Client: The target is the RQC P-site tRNA stabilizing factor from Synergistota: MRLDRFLKLARIVKRRTVAQEMVDIGAVRVNGRGAKPSAAVKAGDLLEVAFPNRVLALRVLTEDEGSLKRGQPCFEVVEERRVDREEKPW

The starting nanobody is: EVQLVESGGGLVQPGGSLRLSCAASGFLFSFFTMSWVRQAPGKGLEWIGRISQGGSTDYNPSLQSLVTISRDNSKNTLYLQMNSLRAEDTATYYCAREKFFTNEIDYWGQGTTVTVSS

Predicted complex (target, then binder):
Amino acid sequence: MRLDRFLKLARIVKRRTVAQEMVDIGAVRVNGRGAKPSAAVKAGDLLEVAFPNRVLALRVLTEDEGSLKRGQPCFEVVEERRVDREEKPW
Amino acid sequence: EVQLVESGGGLVQPGGSLRLSCAASGFLFSFFTMSWVRQAPGKGLEWIGRISQGGSTDYNPSLQSLVTISRDNSKNTLYLQMNSLRAEDTATYYCAREKFFTNEIDYWGQGTTVTVSS
């Protein structure tokens, strides 16, 4: 599944276009590296998602579209850290 | 497309005050540190200051008593308040975006001109 679609369907980001922009600006890492919005996401992947005030690290449990649309558990949070107002997230 | 559009420039008397605005579009404004930079006629660029995504400010020490930078993320707008203006504050004032990961500026506005004269 595309990274930007996964972020939206997993309800990590509300809008697909915001997910695309976040990936494009480098606010999303897949397995420690930058990615394109079209990058494939699979079970076992570590995603790091930077928001203005926090970074969310999560492990992908499933990329199955049916499970995601039904709101089944599709990731586990590995870490969530606050980002100070004056800091860059990484 | 990233756009930064400054407004609020014009003619102001010495000792006066002025607030400049920068309307941002085409990017996630609330994710970025924003800066103000000015250029007086025939001079180089002078950095005024910056405001982080969370609202923390950092100013050029020589200007810090003159200026206040603020932002309204709900309106995608950056502001520069200037007080006690002098003739040497006559310049073109630019809104700028810093890269997400660094202090490097990657986009500039076209600028708005401020003239301080009686």
């Amino acid at each position: 599944m595309r990274l930007d679609r996964f972020l939206k369907l997993a309800r990590i980001v509300k809008r697909r276009t915001v997910a695309q922009e976040m990936v494009d600006i480098g606010a999303v890492r897949v397995n420690g590296r930058g990615a394109k919005p079209s990058a494939a996401v699979k079970a076992g992947d570590l995603l790091e998602v930077a928001f203005p005030n926090r970074v969310l690290a999560l492990r992908v449990l499933t990329e199955d579209e049916g499970s995601l649309k039904r709101g089944q558990p599709c990731f586990e949070v590995v870490e969530e850290r606050r980002v100070d107002r004056e800091e860059k997230p990484w | 497309e990233v756009q930064l559009v400054e407004s609020g420039g014009g003619l102001v008397q010495p000792g006066g005050s002025l607030r400049l605005s920068c309307a941002a579009s085409g990017f996630l404004f609330s994710f970025f540190t924003m800066s103000w930079v000015r250029q007086a006629p025939g001079k180089g660029l002078e950095w005024i200051g910056r405001i982080s995504q969370g609202g923390s400010t950092d100013y050029n020490p020589s200007l810090q008593s003159l200026v206040t930078i603020s932002r309204d993320n709900s309106k995608n707008t950056l502001y520069l308040q200037m007080n006690s203006l002098r003739a040497e504050d006559t310049a073109t004032y630019y809104c700028a975006r810093e890269k997400f990961f660094t202090n490097e500026i990657d986009y500039w506005g076209q600028g708005t001109t401020v003239t301080v004269s009686s």

Consultant: Every structure and outcome here is a computed prediction, with no experiment to confirm it.

Client: Numbering sequentially along each chain, binder F100 in CDR3 rests against target I25, A27, A50 and P89. Does F100→M improve binding?

Consultant: No, predicted binding is far worse. The variant has no reliable pose, suggesting that a flexible chain cannot replace the flat ring in this nonpolar patch.

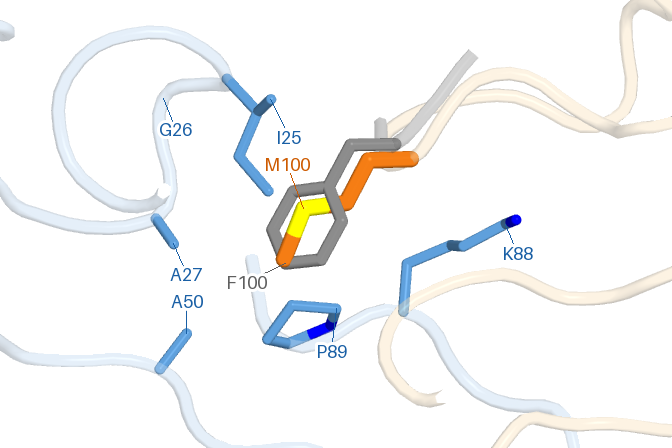
F100→M with target I25, A27, A50 and P89; in close-ups the old side chain is gray, the new one orange and target residues blue. The close-ups each come from a single predicted structure, whose polar contacts are dashed; a bond that most other predictions lack is treated as absent in the text.

Client: Is it correct that F100→Q, at that same patch, outperforms the parent sequence?

Consultant: Incorrect; it is predicted to underperform badly. Its placement is also uncertain, and a polar amide probably suits these nonpolar neighbors poorly.

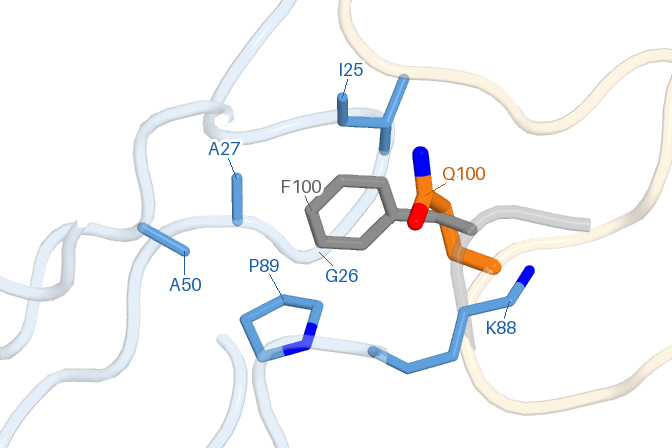
F100→Q, laid onto the parent's pose, with target I25, A27, A50 and P89.

Client: Binder Q53 in CDR2 touches target P52 and hydrogen-bonds to the backbone of P52 and E87. Is Q53→K neutral?

Consultant: No, it is predicted to be detrimental. No dependable pose emerges, perhaps because lysine cannot reproduce the amide's hydrogen bonding.

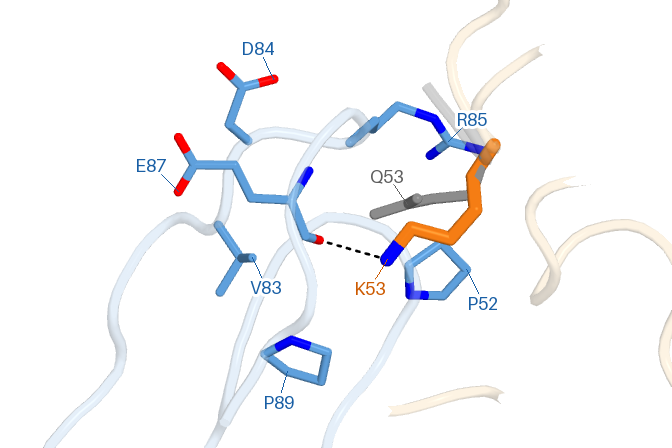
Q53→K with target P52, R85 and E87.

Client: Binder L28 in CDR1 lies against target E21. Does L28→G make it bind better?

Consultant: No, computed binding is much worse, with no convincing docking. Glycine removes the side chain and may also loosen the loop.

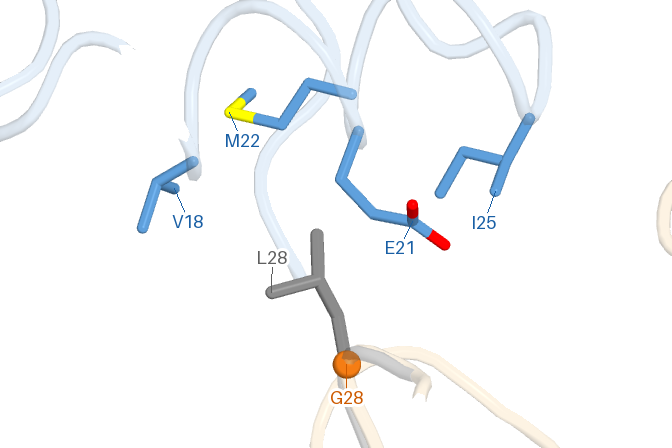
L28→G, laid onto the parent's pose, with target V18, E21, M22 and I25.

Client: Binder F101 in CDR3 contacts target G26 and W90. Is it fair to say F101→S outperforms the parent sequence?

Consultant: Yes, by a wide predicted margin, so this variant becomes the parent sequence. Serine only grazes target K88 and W90, but binder F100 gains contact with W90. Removing one ring plausibly lets its neighbor settle in better.

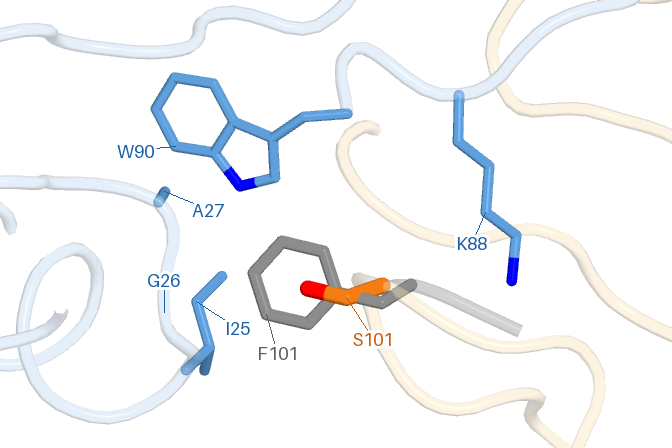
F101→S with target G26, K88 and W90.

Client: Binder S30 in CDR1 just brushes target P52. Is S30→D a neutral swap?

Consultant: Yes, it is predicted to be neutral, and S30 stays. Aspartate makes the same glancing contact, so this position seems peripheral.

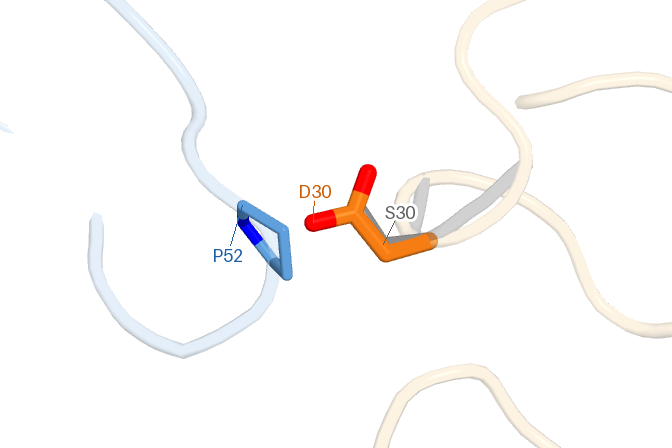
S30→D with target P52.

Client: The backbone of binder G54 in CDR2 hydrogen-bonds to target R85. Does G54→D raise binding?

Consultant: No, predicted binding falls sharply. Aspartate lies against R85, but binder S52 loses its hydrogen bond to that residue's backbone, and binder Q53 loses those to target P52 and E87. The disturbance to the loop apparently outweighs any attraction to the arginine.

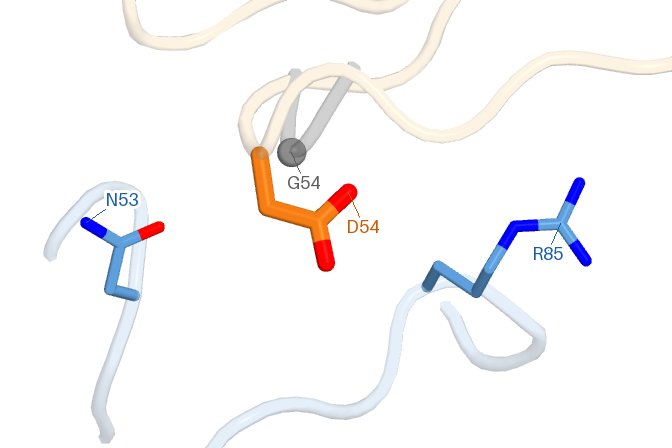
G54→D with target N53 and R85.

Client: Binder R50 in CDR2 sits near target K88, another positive charge. Is it correct that R50→D beats the parent sequence?

Consultant: Incorrect; it is expected to underperform. The repulsion is gone, but aspartate finds no lasting partner on the target. The contacts don't explain the loss.

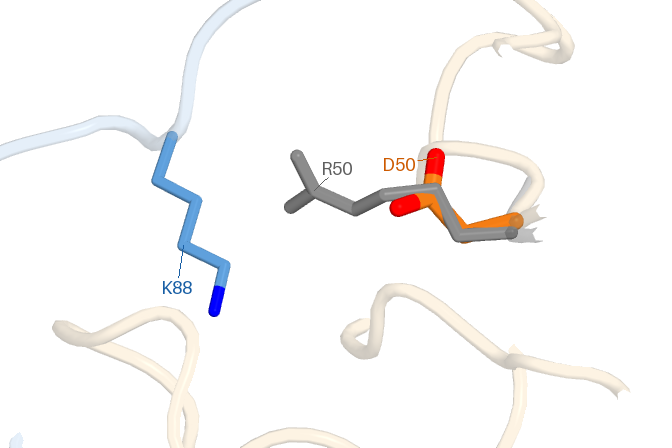
R50→D with target K88.

Client: Binder L28 now touches target V18 and E21, and its backbone hydrogen-bonds to E21. Is L28→D neutral?

Consultant: No, it is predicted to be very harmful, and the binder cannot be placed reliably. Aspartate probably sacrifices nonpolar contact while bringing a negative charge near E21.

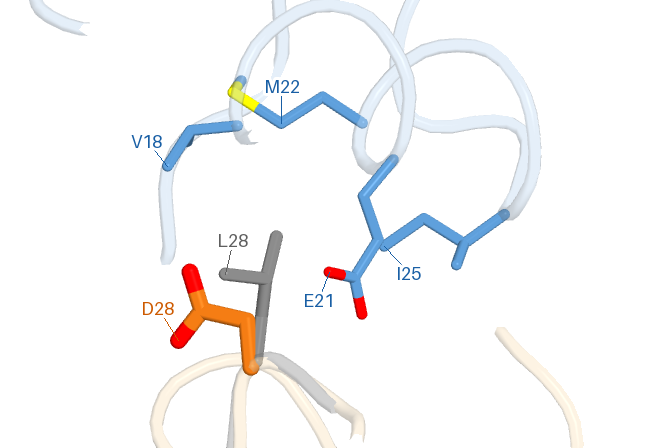
L28→D, laid onto the parent's pose, with target V18 and E21.

Client: Binder F100 now nestles among target I25, G26, A27, A50, P89 and W90. Does F100→R improve binding?

Consultant: No, modelled binding is far worse, with no trustworthy pose. Burying a charge is likely costly, and together with methionine and glutamine, this points to a need for the ring.

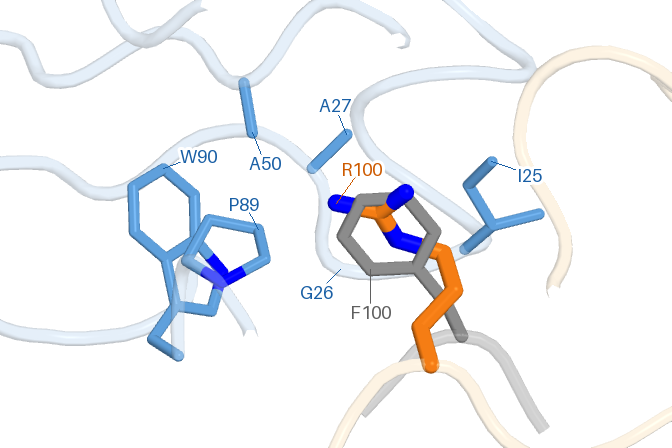
F100→R with target I25, A27, A50, P89 and W90.

Client: Binder F31 in CDR1 sits against target M22, I25, F51 and P52. Would you say F31→W outperforms the parent sequence?

Consultant: No, it falls far short in the prediction. Tryptophan keeps M22 and P52 but loses I25 and F51. Binder S52 trades its hydrogen bond with target R85 for one with E86, binder Q53 loses its bond to target P52, and binder L28 leaves target V18. The larger ring seems to shift both loops.

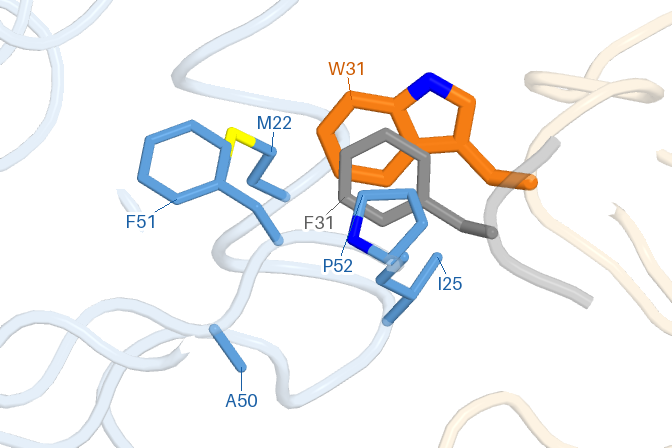
F31→W with target M22, I25, F51 and P52.

Client: Binder S101 lightly touches target K88 and W90. Is S101→D neutral for binding?

Consultant: Yes, computed binding is about the same, so S101 stays. Aspartate skims the same residues without forming a salt bridge to K88. Being small may matter more here than charge.

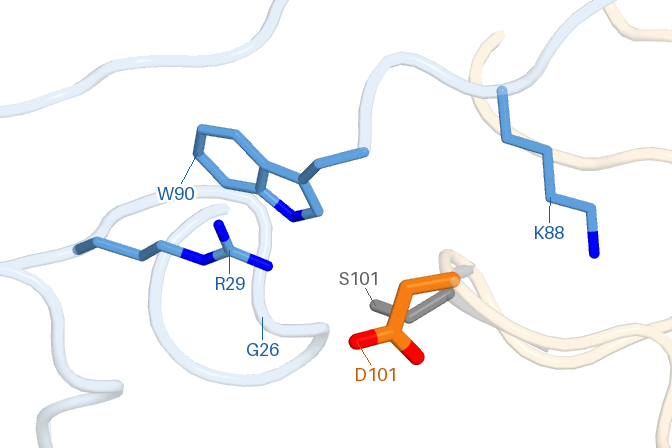
S101→D with target G26, R29, K88 and W90.

Client: Binder Q53 still bonds to the backbone of target P52 and E87. Does Q53→R strengthen binding?

Consultant: No, it is predicted to bind much worse. Arginine keeps those bonds and reaches target P89, but binder F31 loses target F51, and binder G54 loses its bond to target R85. As with lysine, a long, positive side chain may fit this spot poorly.

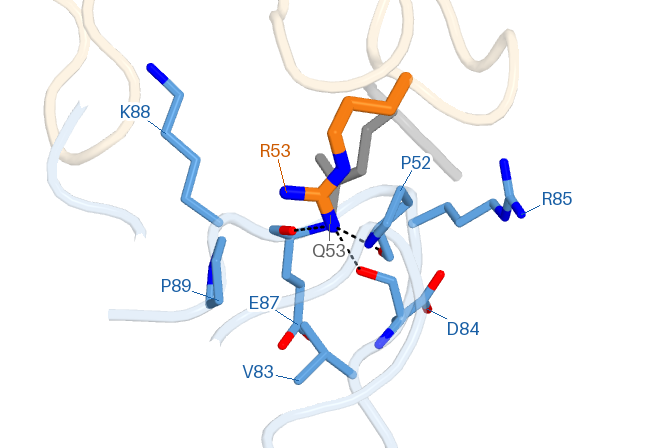
Q53→R with target P52, R85, E87 and P89.

Client: Binder G54 offers target R85 only a backbone hydrogen bond. Is it correct that G54→W outperforms the parent sequence?

Consultant: Incorrect; it is predicted to underperform. Tryptophan contacts target N53 and R85 and hydrogen-bonds to the backbone of P52. However, binder L28 loses target V18, binder F31 loses target F51, and binder Q53 loses its bond to target E87. Making room for such bulk probably strains the rest of the interface.

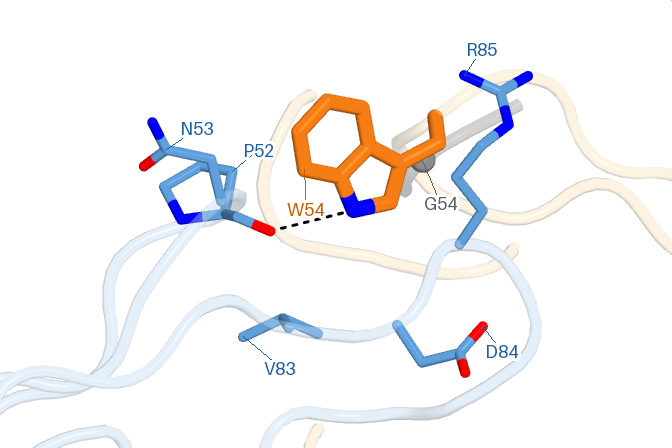
G54→W with target P52, N53 and R85.

Client: Binder K99 in CDR3 hydrogen-bonds through its backbone to target K88. Is K99→W neutral?

Consultant: No, it is strongly detrimental in the prediction, leaving no well-defined pose. A backbone contact alone doesn't explain that, though the large ring might reshape the loop carrying binder F100.

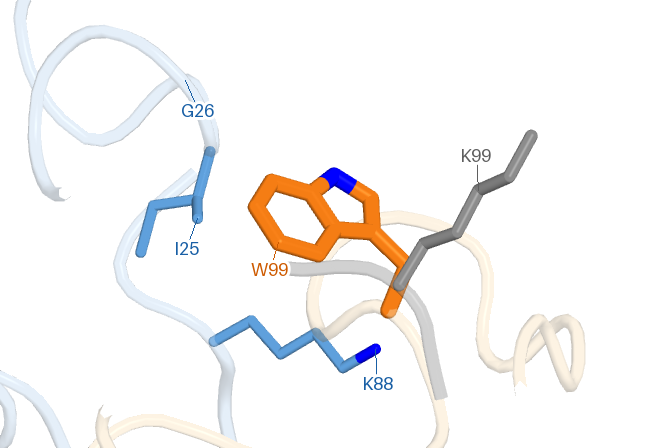
K99→W, laid onto the parent's pose, with target I25, G26 and K88.

Client: Back at binder G54, with its backbone bond to target R85, does G54→L improve binding?

Consultant: Yes, predicted binding rises greatly, and the swap joins F101→S in the parent sequence. Leucine keeps that bond and fits against target P52, N53, V83 and R85. It seems to fill available space without the disruption that accompanies aspartate's charge or tryptophan's bulk.

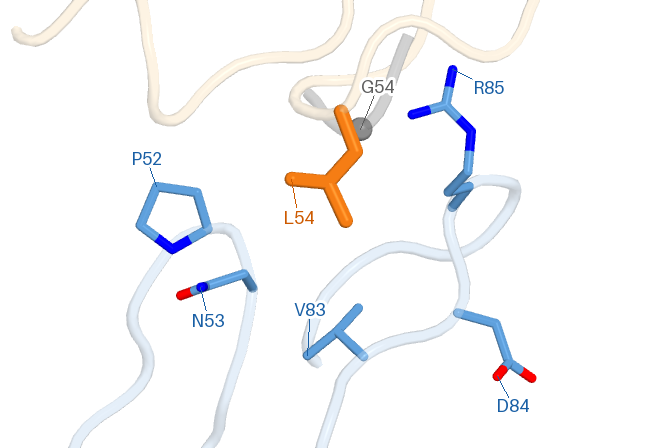
G54→L with target P52, N53, V83 and R85.

Client: Binder F32 in CDR1 leans on target I25. Is it fair to say F32→N beats the parent sequence?

Consultant: No, it is expected to do worse. Asparagine makes no consistent target contact, and binder S101 loses the contact it now has with target W90. A short polar group probably cannot cover I25 as the ring does.

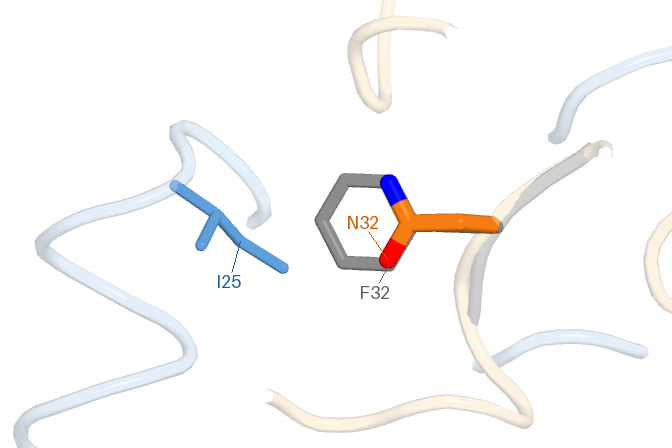
F32→N with target I25.

Client: The backbone of binder T102 in CDR3 hydrogen-bonds to target K88. Is T102→Q neutral?

Consultant: Yes, it is predicted to be neutral, so T102 stays. Glutamine preserves the backbone bond, which likely depends little on this side chain.

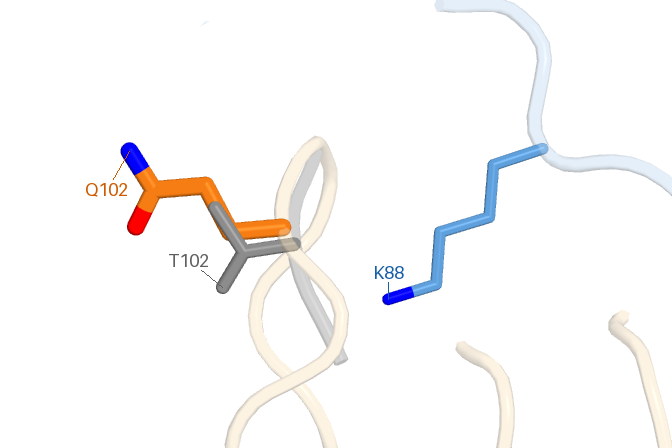
T102→Q with target K88.

Client: Which design comes out best overall?

Consultant: The one carrying F101→S + G54→L. It has a confidently modelled interface and is predicted to bind far better than the starting nanobody.

Its sequence is: EVQLVESGGGLVQPGGSLRLSCAASGFLFSFFTMSWVRQAPGKGLEWIGRISQLGSTDYNPSLQSLVTISRDNSKNTLYLQMNSLRAEDTATYYCAREKFSTNEIDYWGQGTTVTVSS

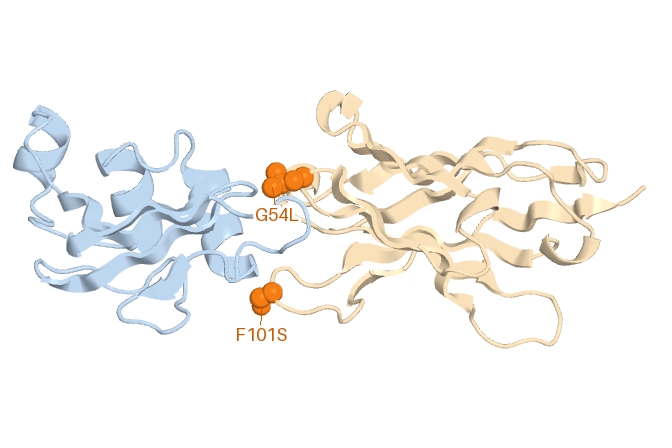
The final complex, with the target pale blue, the binder pale orange and the side chains from F101→S + G54→L as orange spheres.

Client: What does this target want from a binder?

Consultant: The predictions favor well-fitted nonpolar side chains. Phenylalanine at binder position 100 covers the target patch around I25, A50, P89 and W90. In CDR1, binder L28, F31 and F32 cover the target helix from V18 to I25, with F31 also reaching target F51 and P52. At binder position 54, a medium-sized leucine suits the surface between target P52 and R85.

They also favor keeping the polar links to the target's loops. Binder S52 and Q53 bond to the target backbone, while target K88 forms a salt bridge with binder E98 and hydrogen bonds with the backbone of binder K99 and T102. Binder position 101 does best with a small polar residue, and positions 30 and 102 tolerate the polar swaps tried.

On the binder, the predictions argue against replacing F100, stripping the nonpolar side chains from 28 or 32, a positive charge at 53, aspartate at 50 or 54, and tryptophan at 31, 54 or 99. An added contact seems to help only when the surrounding ones survive.